Interviewer: A tyrosine sits on a strand beside an acidic loop at this site on YdaF, a putative ribosomal N-acetyltransferase from Actinomycetes. YdaF is the target, and the binder is a nanobody.

Target sequence: MDTLADGVVTLVRWRPDHRDVQVETVVGSLDHLAAWMPWAIDGYDQAKGDEFLARAAAQWESGEEYNYAIYSPDAELAGSCGLMRREDGWEIGYWLAKSQTGKGYVTRASALLVALAWRLGASQVLIKHDARNVRSGAVPERLGFARAGEEKAEGRLPSACSGVNVVWRLERAG

Starting nanobody: DVQLQESGGGLVQAGGSLRLSCAASGSIDRMAIMGWWRQAPGKEREFVARIDKVGSIYLADSVKGRFTISIDSAENTLALQMNRLKPEDTAVYYCFALRSIKYWGQGTQVTVSS

Backbone model:
């Protein structure tokens, strides 16, 4: 499961030697990402890239998170997605480089992660997004998730965010 | 480090066929994506075809129905079968592999005469 694919996107397990391309991708979209993502508010550099990749590797080994690089059809790094263990199942998180938005990549990546969650024996999957982030909210809607409530965001609040997260849930059929 | 070596390029008349091969120095099974890009004179390098580790295949619209990509794990090679070639297919063809960073071959010339 180091590689998942649907014929359009390819999800590749993050590795330490991704550092340069991962940092370049985040930095190239920093204004876009910092507006929505708490981890990007203070900028991004090689040290933060190394910390992410080291954490992703440790979380993979423990089974707490499975984080993937998203590759476009022409093998460009498009962003990141992950499957994060929760008490009652898994949560999906994602981000895309600004230039890679609007092409359906997160919807496709999330579908692959839902399938992975079912193979791991989960009964449900969650997606959360800030209420102002309507583009991110279209992803669970297209995938047939149901709205399951709202919750207050914790931590520092990115400039575009309202501080209210919409929670979406998909339950395993049968 | 992975080294990639293309072969099978040449001159062919329009409507003809060529088969490109790419030998890899490291195990092809460790690559997440392998594929072919091409570059015509005066143009940027463009995507042609790829195959990923799970066997999913993606082809550029301009070559769908004419080109086929495959992996021979026993020979540790990537192949591109090119049928019904057109003058527009004239380019240097590059083998490509990705694990986490990109590896490129040196390229092989394909020339399609009208």
């Amino acid at each position: 499961m180091d590689t998942l694919a649907d014929g359009v996107v390819t999800l590749v397990r993050w590795r330490p030697d991704h550092r340069d391309v991962q940092v370049e991708t985040v930095v190239g979209s920093l204004d876009h990402l910092a507006a929505w993502m708490p981890w990007a508010i203070d900028g991004y550099d090689q040290a933060k890239g190394d910390e992410f990749l080291a954490r992703a590797a440790a979380q993979w080994e423990s089974g707490e998170e499975y984080n993937y690089a998203i590759y476009s059809p022409d093998a460009e790094l498009a962003g990141s997605c992950g499957l994060m263990r929760r008490e009652d199942g898994w949560e999906i998180g994602y981000w895309l480089a600004k230039s890679q938005t609007g092409k359906g990549y997160v919807t496709r990546a999330s579908a692959l992660l839902v399938a992975l969650a079912w193979r791991l024996g989960a009964s449900q999957v969650l997606i959360k997004h800030d209420a102002r982030n309507v583009r991110s909210g279209a992803v669970p809607e297209r995938l047939g998730f149901a709205r399951a409530g709202e919750e207050k965001a914790e931590g520092r609040l990115p400039s575009a965010c309202s501080g209210v997260n919409v929670v979406w849930r998909l339950e395993r059929a049968g | 480090d992975v080294q990639l070596q293309e072969s099978g390029g040449g001159l062919v008349q329009a409507g003809g066929s060529l088969r490109l091969s790419c030998a890899a120095s490291g195990s092809i099974d460790r690559m997440a994506i392998m594929g072919w890009w091409r570059q015509a004179p005066g143009k940027e390098r463009e995507f042609v075809a790829r195959i990923d580790k799970v066997g999913s295949i993606y082809l550029a619209d301009s070559v769908k129905g004419r080109f086929t990509i495959s992996i021979d794990s026993a020979e540790n090679t990537l192949a591109l079968q090119m049928n019904r070639l057109k003058p527009e297919d004239t380019a240097v063809y590059y083998c490509f592999a990705l694990r986490s960073i990109k590896y490129w071959g040196q390229g092989t010339q394909v020339t399609v005469s009208s």

Designer: All structures and binding effects here are computed predictions, not laboratory measurements. Numbering runs sequentially along each chain, without an antibody scheme. Each round starts from the template, meaning the best design so far, and is compared with it.

Interviewer: Which way does asparagine in place of the binder's Asp52 shift affinity?

Designer: Upward; predicted affinity rises, and the change enters the template. In CDR2, aspartate only grazes the target's Ala5 and Thr10, whereas asparagine hydrogen-bonds to the backbone of its Asp6. A neutral hydrogen-bond donor probably suits this acidic spot better.

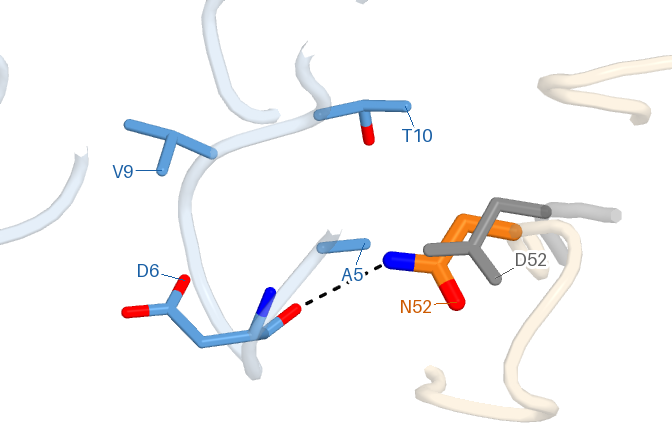
Asparagine (orange) in place of Asp52 (gray), with target residues Ala5, Asp6, Val9 and Thr10 in blue. The close-ups each come from a single predicted structure, whose polar contacts are dashed; the text counts only contacts that most of the models share.

Interviewer: What's the verdict on leucine in place of Asn52?

Designer: Unfavourable, with far weaker predicted binding. Leucine rests against the target's Thr10 but cannot make the bond to Asp6. The binder's Arg50 also loses its bond to target Val8, and its Phe47 leaves target Asp74. New packing by binder Tyr58 apparently doesn't compensate.

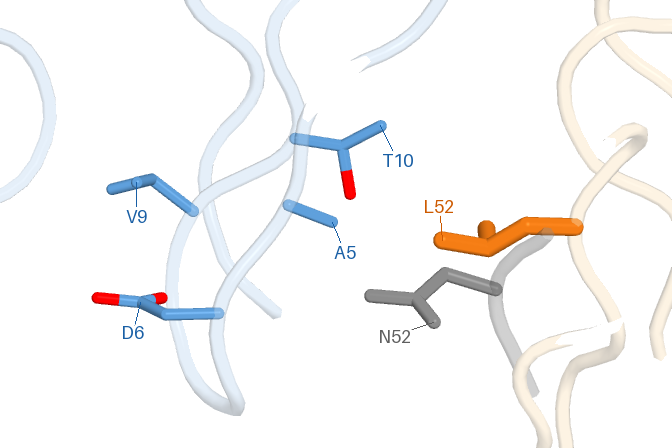
Leucine in place of Asn52, with target Ala5, Asp6, Val9 and Thr10.

Interviewer: Summarise the binding consequence of aspartate in place of Lys102.

Designer: Greatly reduced binding is expected. This CDR3 lysine forms a salt bridge with the target's Glu76, and the variant has no reliable pose. Reversing the charge plausibly turns attraction into repulsion.

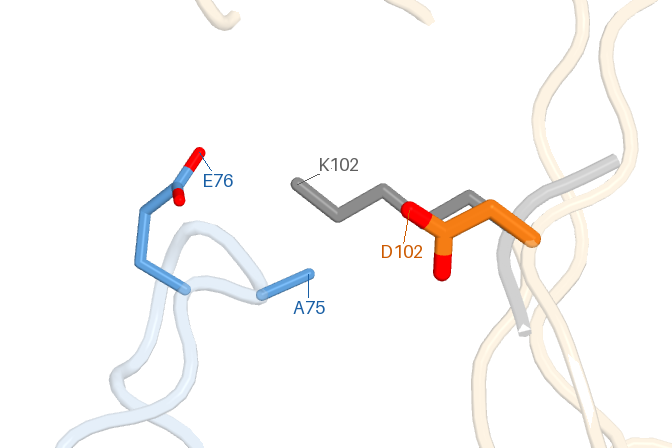
Aspartate in place of Lys102, overlaid on the template's pose, with target Ala75 and Glu76.

Interviewer: Where does affinity go with phenylalanine in place of Arg50 and asparagine in place of Ser100?

Designer: Sharply downward, in the prediction. In the template, Arg50 of CDR2 hydrogen-bonds to the target backbone at Gly7, Val8 and Pro73, while Ser100 of CDR3 bonds to target Asp17 and His18. The variant cannot be placed confidently, and the effects of the two changes can't be separated.

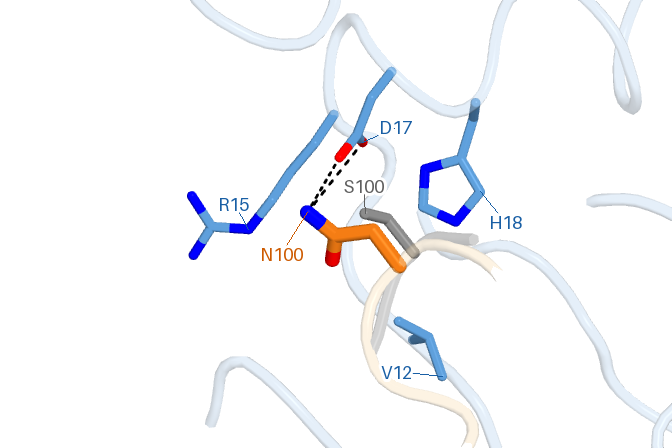
Asparagine in place of Ser100, with target Val12, Arg15, Asp17 and His18.

Interviewer: And the verdict on glutamine in place of Arg50?

Designer: Unfavourable; modelled binding is far weaker. Glutamine keeps the bond to the target's Pro73 but loses those to Gly7 and Val8. It seems to give up arginine's bridge between two target loops and gain nothing in return.

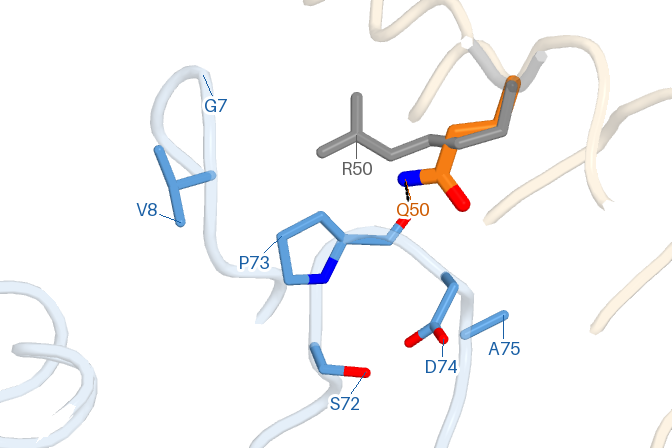
Glutamine in place of Arg50, with target Gly7, Val8, Pro73 and Asp74.

Interviewer: Sum up the effect of tryptophan in place of Phe96.

Designer: Much reduced binding is predicted. Both rings lie against the target's Ala75 from this CDR3 position, so the contacts don't explain the loss. The larger ring may simply fit less comfortably.

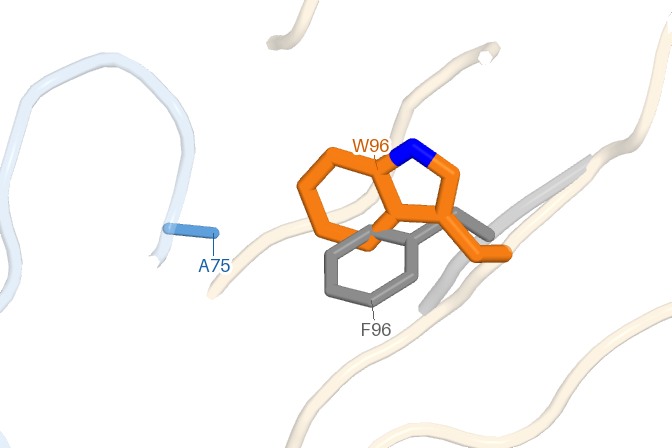
Tryptophan in place of Phe96, with target Ala75.

Interviewer: Predict the direction for asparagine in place of Leu98.

Designer: Downward; computed affinity drops steeply. This CDR3 leucine leans on the target's Tyr71, the tyrosine beside the acidic loop, and with asparagine no dependable pose emerges. A polar amide is probably a poor substitute for hydrocarbon against that ring.

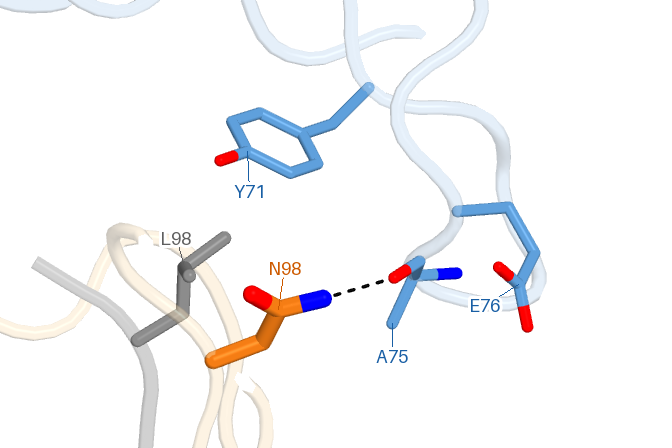
Asparagine in place of Leu98, with target Tyr71, Ala75 and Glu76.

Interviewer: What's the verdict on valine in place of Arg50?

Designer: Unfavourable, with weaker predicted binding. Valine's side chain makes none of arginine's hydrogen bonds and only brushes the target's Pro73. The contacts don't explain why it costs less than glutamine.

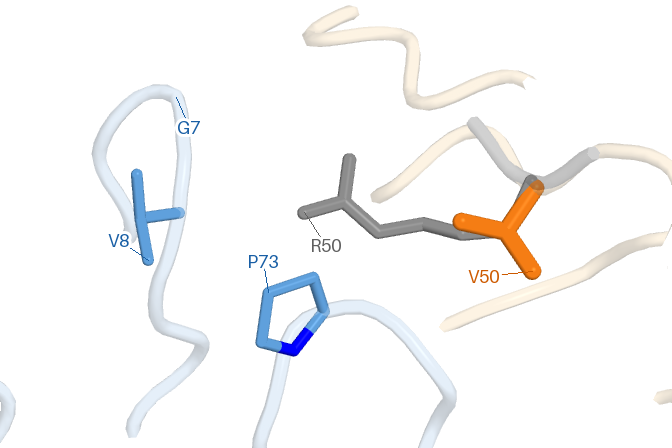
Valine in place of Arg50, with target Gly7, Val8 and Pro73.

Interviewer: Summarise what threonine in place of Ile33 does to binding.

Designer: Predicted binding is about the same, and the template keeps isoleucine. From CDR1, isoleucine touches the target's Thr10, Tyr71 and Ala75, while threonine scarcely reaches Thr10. Shifts elsewhere may offset that: binder Arg99 no longer sits near the like charge of target Arg15, and binder Ile101 takes over from Ser100 in packing against target His18.

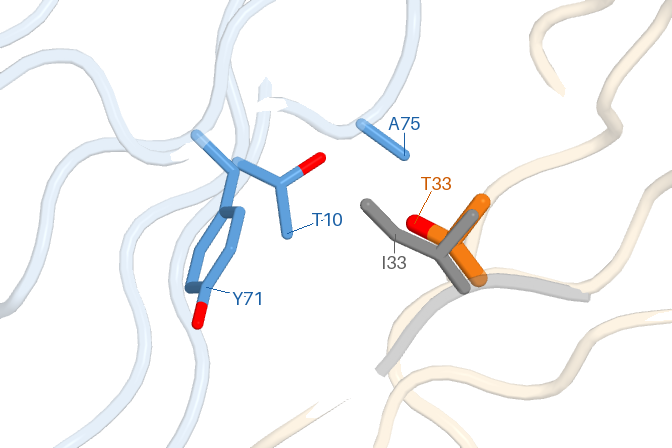
Threonine in place of Ile33, with target Thr10, Tyr71 and Ala75.

Interviewer: Which way does histidine in place of Asn52 move affinity?

Designer: Downward; a large drop is expected. The bond to the target's Asp6 disappears, histidine just skims Gly7 and Pro73, and the pose shifts. Binder Arg50 gains a salt bridge to target Asp74 but loses its bond to Val8. As with leucine, a bulkier residue here seems to unsettle its neighbours.

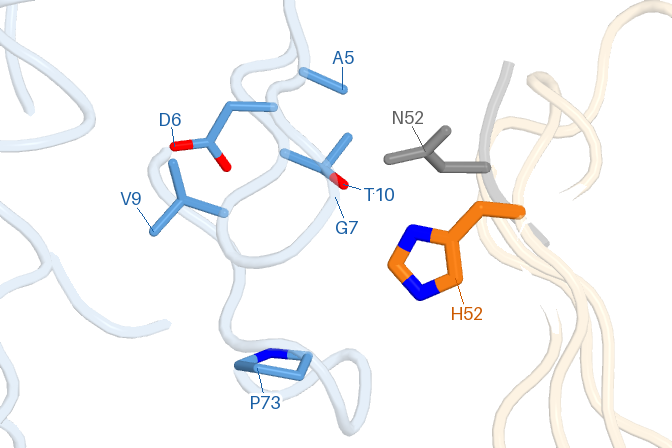
Histidine in place of Asn52, with target Asp6, Gly7, Thr10 and Pro73.

Interviewer: Your verdict on tyrosine in place of Arg50?

Designer: Unfavourable, with far weaker computed binding. The variant has no trustworthy pose. A large, rigid ring may be unable to fit where flexible arginine reaches the target backbone.

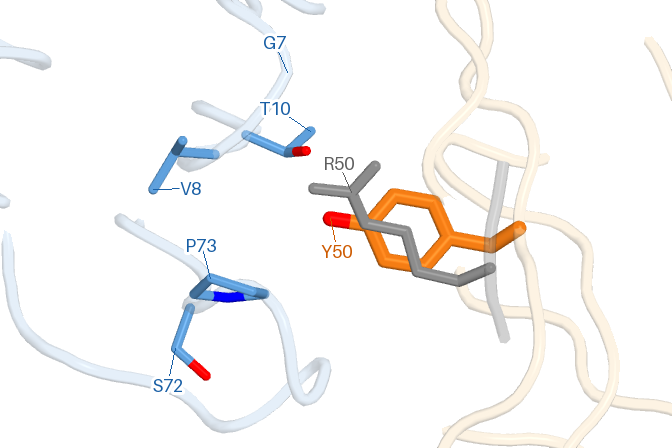
Tyrosine in place of Arg50, with target Gly7, Val8, Thr10 and Pro73.

Interviewer: Sum up tyrosine in place of Phe96 together with histidine in place of Ser100.

Designer: Greatly reduced binding, by prediction. Tyrosine still meets the target's Ala75, and histidine preserves the hydrogen bonds to its Asp17 and His18. Such similar contacts offer no clear explanation, and neither change can be blamed alone.

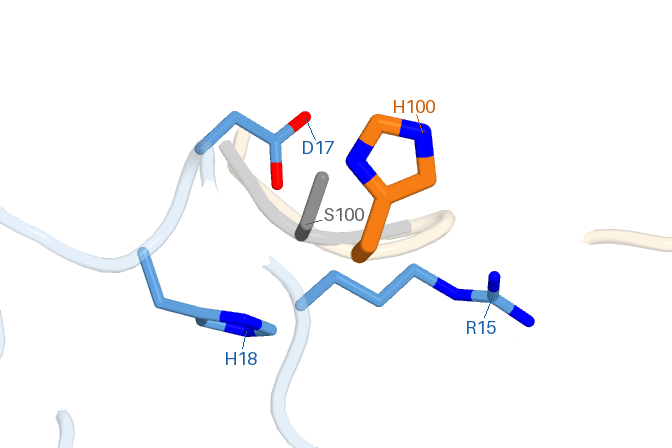
Histidine in place of Ser100, with target Arg15, Asp17 and His18.

Interviewer: In which direction does histidine in place of Arg50 shift affinity?

Designer: Neither; predicted affinity is roughly unchanged, and arginine stays. Histidine retains the backbone bond to the target's Pro73 and nestles against Asp74 and Ala75. That added packing, which glutamine and valine lack, may make up for the lost bonds to Gly7 and Val8.

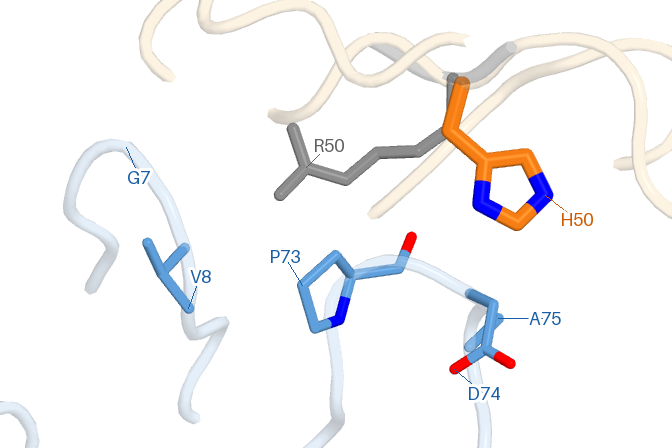
Histidine in place of Arg50, with target Gly7, Val8, Pro73, Asp74 and Ala75.

Interviewer: What's the verdict on leucine in place of Ile101?

Designer: Favourable: modelled binding improves, and leucine joins the template. In CDR3, isoleucine hardly reaches the target's Asp17, whereas leucine settles against it. The two are the same size, so moving the branch farther from the backbone probably improves the fit.

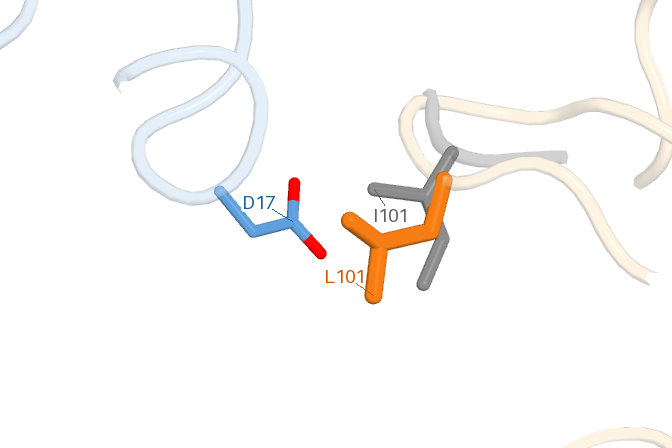
Leucine in place of Ile101, with target Asp17.

Interviewer: Summarise the consequence of phenylalanine in place of Met31 with asparagine in place of Ser56.

Designer: Enhanced binding is predicted, and both changes are kept. Position 31 in CDR1 has no lasting target contact with either residue. In CDR2, serine's hydrogen bond to the target's Asp6 backbone gives way to asparagine packing against Asp6 and Gly7. The gain can't be assigned to either change individually.

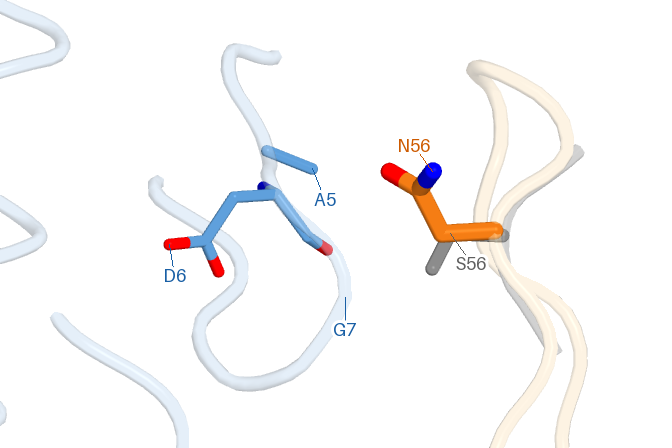
Asparagine in place of Ser56, with target Ala5, Asp6 and Gly7.

Interviewer: Which design comes out best overall?

Designer: The one carrying Phe31, Asn52, Asn56 and Leu101. It is predicted to bind far better than the starting nanobody, with a confidently modelled interface.

Final sequence: DVQLQESGGGLVQAGGSLRLSCAASGSIDRFAIMGWWRQAPGKEREFVARINKVGNIYLADSVKGRFTISIDSAENTLALQMNRLKPEDTAVYYCFALRSLKYWGQGTQVTVSS

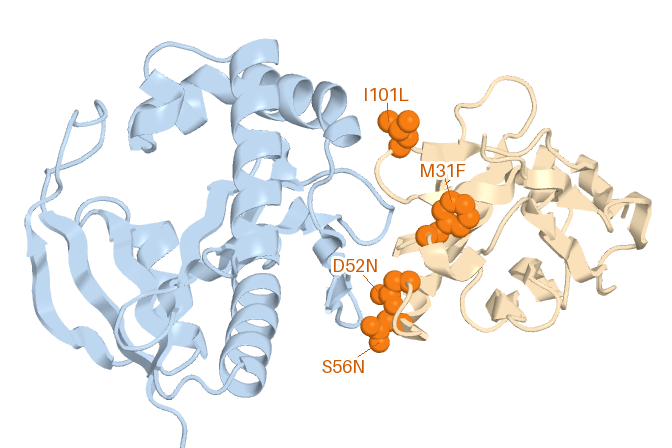
The whole final complex, with the target pale blue, the binder pale orange and side chains that differ from the start as orange spheres.

Interviewer: So what does this target want from a binder?

Designer: The predictions favour hydrophobic packing flanked by polar contacts. The binder's Leu98 and Phe96 cover target Tyr71 and Ala75, and its Lys102 supplies a positive partner for target Glu76. Binder position 50 does best with arginine bonding to the backbone of both target loops, though histidine serves about as well. At 52, a compact neutral donor, asparagine, suits the target's Asp6 backbone, and at 101, leucine fits against target Asp17. The binder's Phe31 and Asn56 are supported only as a pair, its Ser100 is never changed alone, and its position 33 tolerates threonine.

The predictions argue against aspartate at binder position 102, asparagine at 98, tryptophan at 96, leucine or histidine at 52, and glutamine, valine or tyrosine at 50.